Nanobody swaps against a DUF7513 domain-containing protein

Target, a DUF7513 domain-containing protein from Halanaeroarchaeum: MTNSFLFGIGFRSKTPSFDPDQEIELMVTGKTDEGYIARVGDSILHIEDAPGGAVDTRIRARVIDFDDETHRGTARYIETIGESSF

Starting nanobody, numbered sequentially rather than by an antibody scheme: QVQLQESGGGLVQAGGSLRLSCTASGRISGIRRMGWFRQAPGKEREFVATVIWRNGYTDYADSVKGRFTISRDNAKNTVYLQMNSLKPEDTAVYYCAASEGFYARRAESYDYWGQGTQVTVSS

Predicted structure:
Amino acid sequence: MTNSFLFGIGFRSKTPSFDPDQEIELMVTGKTDEGYIARVGDSILHIEDAPGGAVDTRIRARVIDFDDETHRGTARYIETIGESSF
Amino acid sequence: QVQLQESGGGLVQAGGSLRLSCTASGRISGIRRMGWFRQAPGKEREFVATVIWRNGYTDYADSVKGRFTISRDNAKNTVYLQMNSLKPEDTAVYYCAASEGFYARRAESYDYWGQGTQVTVSS
């Protein structure tokens, strides 16, 4: 079963967790030499297959892996859904 | 240092099945994921499948989803690729790869590579 974790009203947890195969909405917050990332509080998801210029876009992604102890994981880009703020 | 050894390639008719194996040796404690890439003549090496070593979770290229299954045997330091319903388009050299990082779908993200095993699917 997939369950969405919604952004947009602030953090529900300082270190949110994610389950594999879950589809979620994220803001892409940065890019490193290795790829794009989405920071959610102190948790980080490494985003695979995001298009160029993805920083500051809102995306839908599927969680591939997430380690509850380190709060680091990987999610695969599905689609850009826009910006969530005014 | 990590060494990867593939086996199980060969010639098979369309609609048939093959099972590839890849055994890891050396300093394997840092490996986070293992997977398979393939390269057909004149084409770029493409992602096929990956499995996360710690928990067995998997990801697949869309082109093989539903037909291929990746699995692992941690006791033998081995990953398998069960390939069913094979098509001529699956003909390629298949490479086992291992990574210590978080990105799995690009060849540049993998630190260790096997020598490759040929899979040929006749029509």

All structures here are computed models, and the binding outcomes are predictions drawn from them, not measurements.

Candidate 1 makes two swaps in the starting binder, the initial reference: D59E in CDR2 and F102S in CDR3. Asp59 touches target Ile64 and forms a salt bridge with Arg76, near the like-charged Glu48. Phe102 rests against target His46, Arg72 and Gly73, and its backbone hydrogen-bonds to Thr74. Is the pair predicted to be beneficial, detrimental or neutral?

Result: Strongly detrimental, so the reference stays. The model finds no reliable binding position. Losing the aromatic ring may be responsible, but the pair does not separate the two effects.

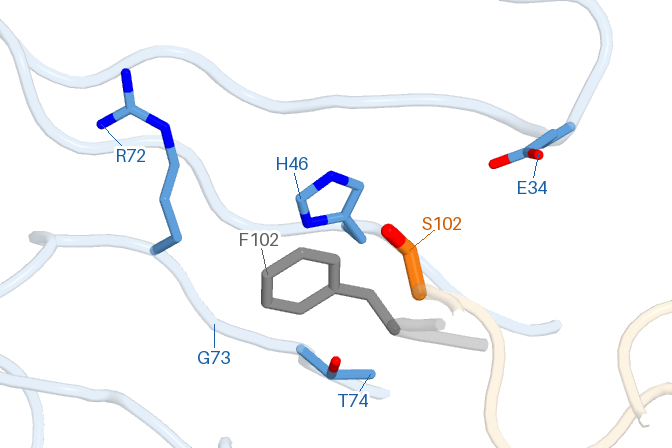
F102S laid onto the reference pose, with the old side chain gray, the new one orange, and target Glu34, His46, Arg72, Gly73 and Thr74 blue. Here and below, any dashes link polar atoms that lie close in one sampled model; the text follows the consensus of the predictions, so the two can differ.

Candidate 2 carries R33F in CDR1, where Arg33 only grazes target Asp65 and Thr74. Is predicted binding better after this swap, or not?

Result: Better, yes, and R33F is kept. Phe33 settles against target Thr74. Binder Arg106 gains a hydrogen bond to the target's Glu34 backbone, and binder Lys65 is no longer near target Arg76. A ring that packs probably contributes more than a loosely engaged charge.

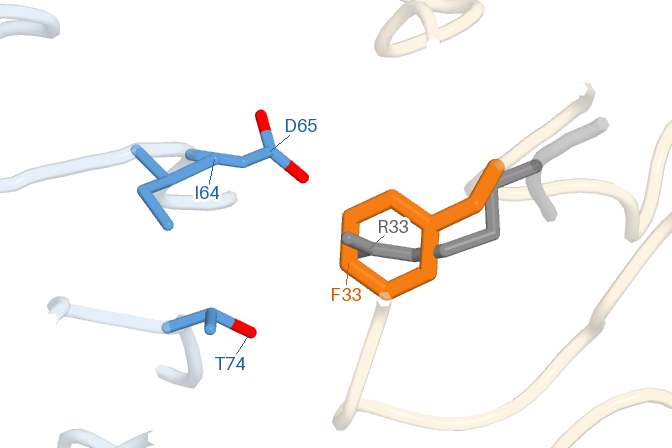
R33F beside target Ile64, Asp65 and Thr74.

Candidate 3 carries F102Y, adding a hydroxyl to the CDR3 ring that lies against target His46, Arg72 and Gly73. What is the expected effect on affinity?

Result: No discernible effect is predicted, and the swap is not kept. Tyr102 makes the same contacts, including the backbone bond to target Thr74, so the hydroxyl appears to add little.

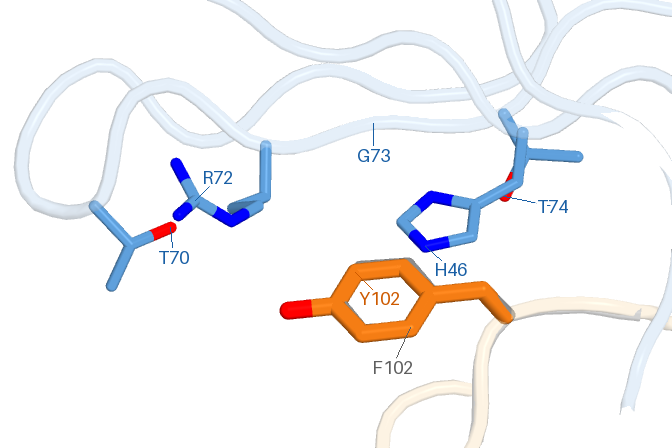
F102Y with target His46, Thr70, Arg72, Gly73 and Thr74.

Candidate 4 carries F102T, putting a small, branched polar residue where Phe102 meets target His46, Arg72 and Gly73. What binding outcome is expected relative to the reference?

Result: Likely severely impaired, so Phe102 stays. The binder cannot be placed with confidence. Threonine is probably too small to cover the surface under the ring.

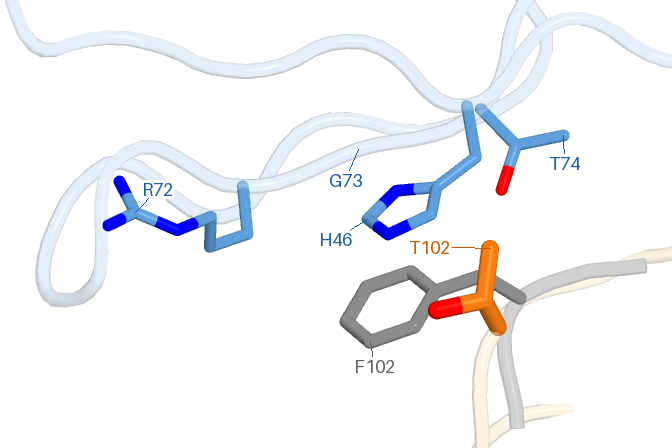
F102T laid onto the reference pose, near target His46, Arg72, Gly73 and Thr74.

Candidate 5 carries N55G in CDR2. In the reference, Asn55 touches target Pro20 and hydrogen-bonds to Asp65 and the Ile64 backbone. Is the variant predicted to be affinity-enhancing, affinity-reducing or neutral?

Result: Affinity-reducing in the model, and it is dropped. Gly55 has no lasting target contact, and binder Arg54 loses its salt bridge to target Asp65 and its packing against Asp67. Glycine's flexibility may loosen the loop as a whole.

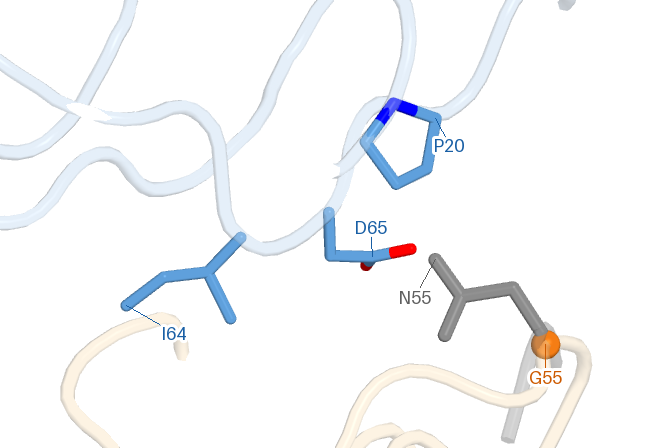
N55G beside target Pro20, Ile64 and Asp65.

Candidate 6 carries I52V, trimming one carbon from a CDR2 side chain that sits against target Ile64 and Asp65. True or false: it is predicted to outperform the reference in binding?

Result: True, and I52V is carried forward. Val52 keeps both contacts, while binder Tyr57 gains a hydrogen bond to target Asp21 and binder Asp59 packs against target Arg76. The smaller side chain may let CDR2 seat more closely.

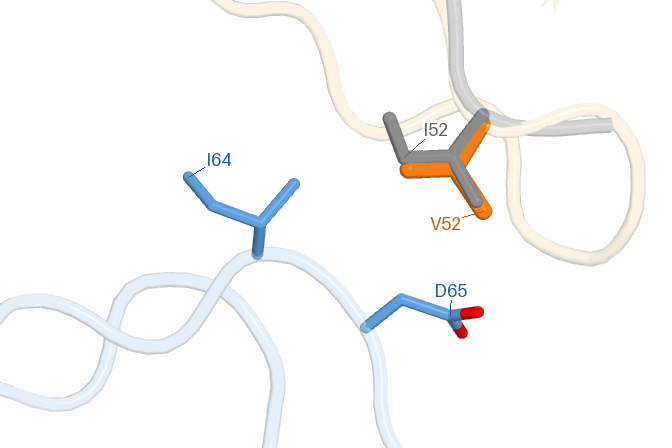
I52V with target Ile64 and Asp65.

Candidate 7 combines N55S and F102Y. Asn55 now only hydrogen-bonds to target Asp65, while Phe102 still meets target His46, Arg72, Gly73 and Thr74. Which label fits the prediction: beneficial, detrimental or neutral?

Result: Beneficial, and both swaps enter the reference. Ser55 makes no stable target contact, and Tyr102 retains the old ring's contacts. Binder Arg54 gains a hydrogen bond to the target's Phe66 backbone, and binder Arg105 packs against target Asp49. F102Y alone is neutral in an earlier background and N55S is untested alone, so neither earns sole credit.

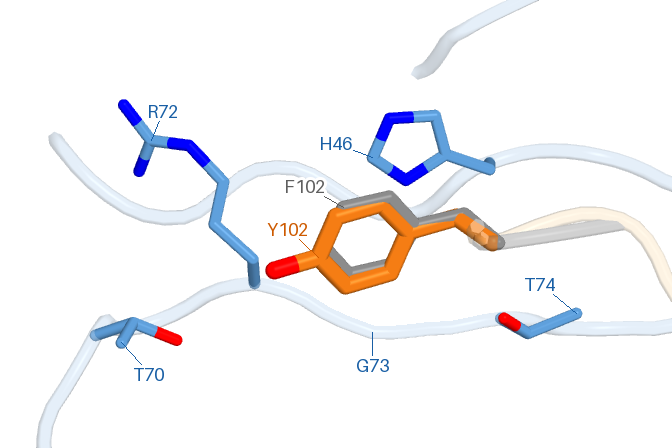
F102Y, one of the paired swaps, with target His46, Thr70, Arg72, Gly73 and Thr74.

Candidate 8 carries Y102N, exchanging the ring against target His46, Arg72 and Gly73 for a short amide. Is modelled binding better, or not?

Result: No, it is predicted to be worse, and Tyr102 stays. Asn102 keeps target His46 and the backbone bond to Thr74 but loses Arg72 and Gly73. Binder Arg32 gains a hydrogen bond to target Thr74, while binder Phe33 and Arg105 lose packing against target Thr74 and Asp49, respectively. The amide seems to cover too little of this patch.

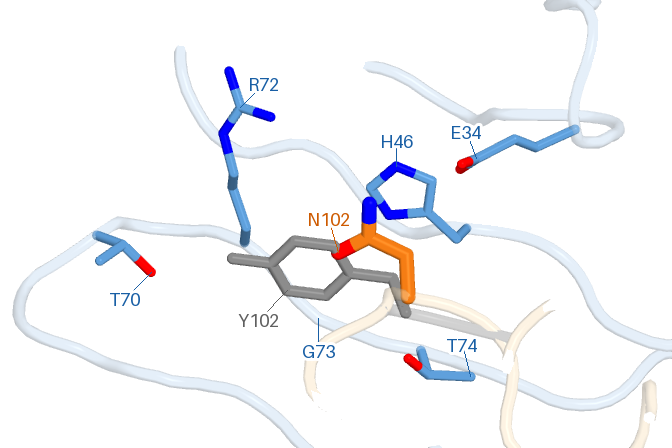
Y102N near target His46, Arg72, Gly73 and Thr74.

Candidate 9 carries Y103E in CDR3. Tyr103 nestles among target Glu34, Gly35, His46, Ile47 and Glu48, hydrogen-bonding to the Gly35 and Tyr36 backbones. How is affinity expected to respond?

Result: Predicted affinity decreases sharply, and the swap is discarded. Glu103 touches only target Glu34. Binder Arg54, Asp59 and Arg105 also lose contacts, although binder Arg32 gains a salt bridge to target Asp67. The likely cause is losing a broad ring while placing negative charge near two target glutamates.

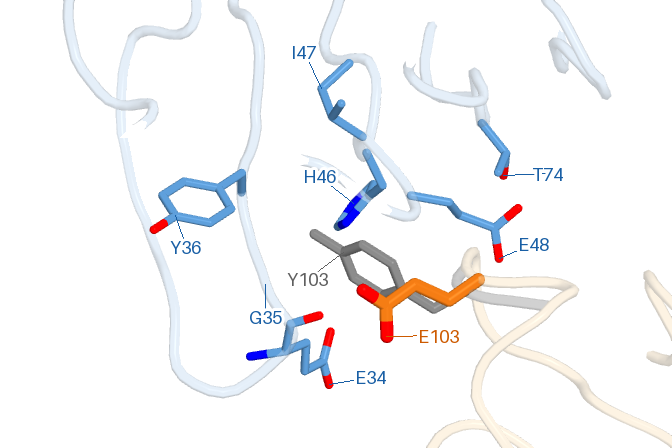
Y103E among target Glu34, Gly35, Tyr36, His46, Ile47 and Glu48.

Candidate 10 carries V52H, placing a polar ring where Val52 contacts target Ile64 and Asp65. How is binding expected to compare with the reference?

Result: Likely greatly impaired, so Val52 remains. His52 hydrogen-bonds to target Asp65 but leaves Ile64. Binder Phe33 and Ser55 pick up contacts, while binder Arg54 loses target Asp65, Phe66 and Asp67. Histidine probably disturbs a spot suited to a compact hydrophobic group.

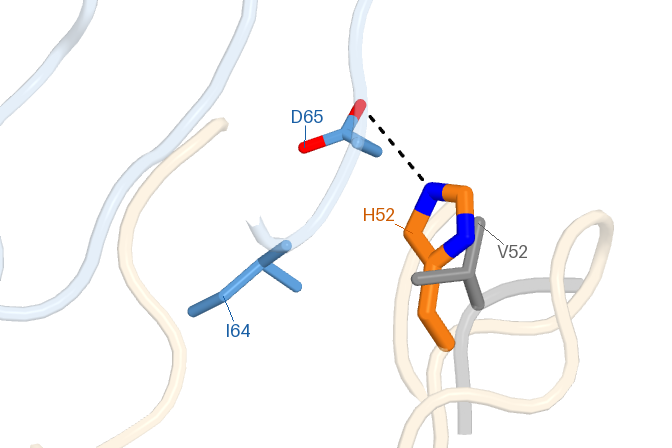
V52H beside target Ile64 and Asp65.

Candidate 11 carries A104Y in CDR3, where Ala104 contributes only a backbone hydrogen bond to target Glu48. Does the model class it as affinity-enhancing, affinity-reducing or neutral?

Result: Predicted to be affinity-enhancing, and it becomes the reference. Tyr104 keeps that bond and adds packing against target Glu48, Ile64 and Thr74. Binder Asp59 and Arg105 stop packing against target Ile64 and Asp49, respectively. The ring apparently fills enough unused space to outweigh those losses.

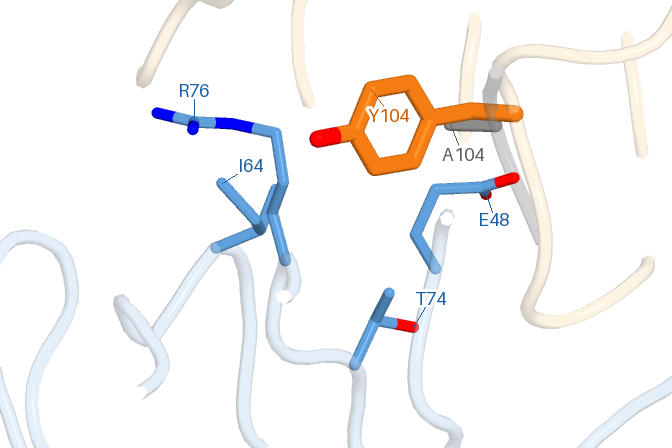
A104Y with target Glu48, Ile64, Thr74 and Arg76.

Candidate 12 carries R54Q in CDR2. Arg54 lies against target Asp65 and Asp67, forming a salt bridge with the former. True or false: the variant is expected to outperform the reference?

Result: False, the two roughly tie in the prediction, and Arg54 stays. Gln54 has no persistent target contact, so the contacts do not explain the tie. The salt bridge may simply contribute little.

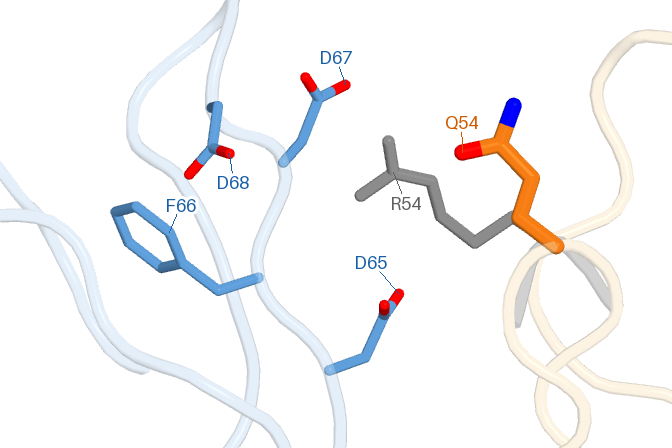
R54Q near target Asp65, Phe66, Asp67 and Asp68.

Candidate 13 carries Y57W in CDR2. Tyr57 spans target Pro20, Asp21 and Ile64 and hydrogen-bonds to Asp21. Is the computed effect beneficial, detrimental or neutral?

Result: Detrimental, so Tyr57 is retained. Trp57 preserves the interactions with target Asp21 and Ile64 but loses Pro20. The larger ring system may match this surface less closely.

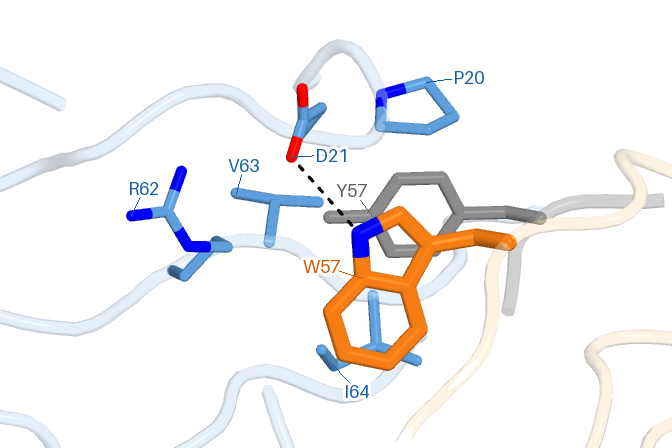
Y57W with target Pro20, Asp21, Arg62, Val63 and Ile64.

Candidate 14 carries R105P in CDR3. Arg105 leans on target Glu48, hydrogen-bonds to it through its own backbone, and forms a salt bridge with Asp49, near the like-charged Arg76. Is predicted binding better, or not?

Result: No, it is predicted to be far worse, and Arg105 stays. No dependable binding position emerges. Proline lacks both the positive charge and a backbone NH, and it constrains the loop, any of which could be responsible.

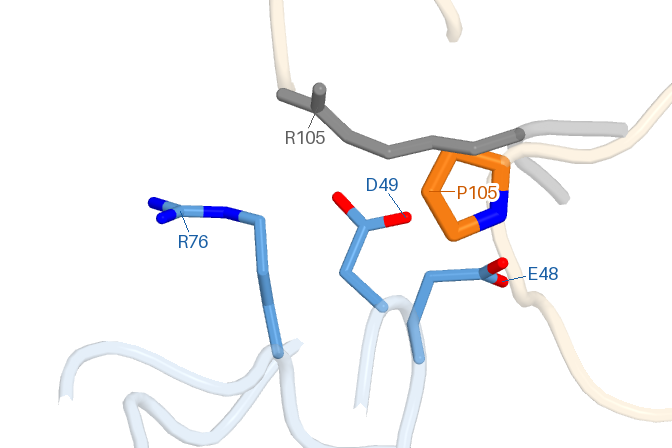
R105P laid onto the reference pose, beside target Glu48, Asp49 and Arg76.

Candidate 15 carries Y103F, removing the hydroxyl from the tyrosine that contacts target Glu34, Gly35, His46, Ile47 and Glu48 and hydrogen-bonds to the Gly35 and Tyr36 backbones. What happens to modelled affinity?

Result: No discernible change is predicted, and the reference stands. Phe103 loses the hydrogen bonds but keeps the packing, suggesting that the ring does most of the work.

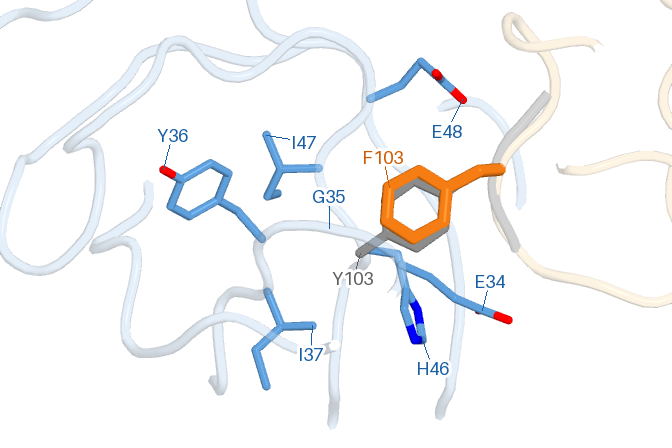
Y103F among target Glu34, Gly35, Tyr36, His46, Ile47 and Glu48.

Candidate 16 carries Y102Q, putting a flexible amide where Tyr102 covers target His46, Arg72 and Gly73. What binding outcome is expected relative to the reference?

Result: Likely much impaired, and the swap is rejected. The model cannot settle on a bound arrangement. This again suggests a need for an aromatic face, though the contacts do not explain why glutamine fares worse than asparagine.

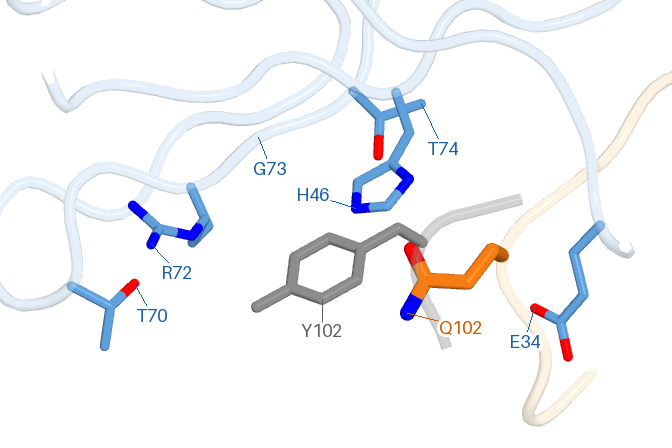
Y102Q near target His46, Arg72, Gly73 and Thr74.

The best design overall is candidate 11, carrying R33F, I52V, N55S, F102Y and A104Y. Its interface is modelled with confidence, and its predicted binding is far better than the starting nanobody's.

Final sequence: QVQLQESGGGLVQAGGSLRLSCTASGRISGIRFMGWFRQAPGKEREFVATVVWRSGYTDYADSVKGRFTISRDNAKNTVYLQMNSLKPEDTAVYYCAASEGYYYRRAESYDYWGQGTQVTVSS

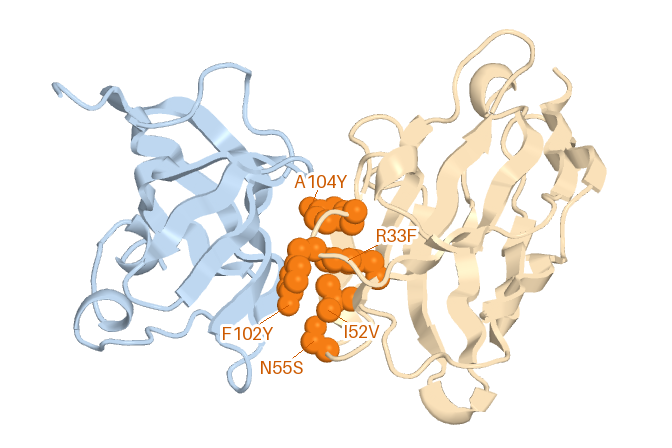
The final complex, with the target pale blue, the binder pale orange, and side chains that differ from the start as orange spheres.

Against this target, the predictions favor a run of aromatic residues in the binder's CDR3. Phenylalanine or tyrosine suits position 102, against target His46, Arg72 and Gly73, and position 103, among target Glu34, Gly35, His46, Ile47 and Glu48. Tyrosine at 104 extends the packing to target Ile64 and Thr74. Binder Arg105 adds a backbone bond to target Glu48 and a salt bridge to Asp49.

Elsewhere in the binder, they favor phenylalanine at 33 against target Thr74, a compact valine at 52 against target Ile64 and Asp65, and tyrosine at 57 against target Pro20 and Asp21. Position 54 accepts arginine or glutamine, and serine fits at 55, at least alongside Tyr102. Binder Asp59 pairs with target Arg76, though its separate contribution is untested.

The predictions argue against replacing the ring at 102 with a smaller polar side chain, and against glutamate at 103, proline at 105, histidine at 52, glycine at 55 and tryptophan at 57.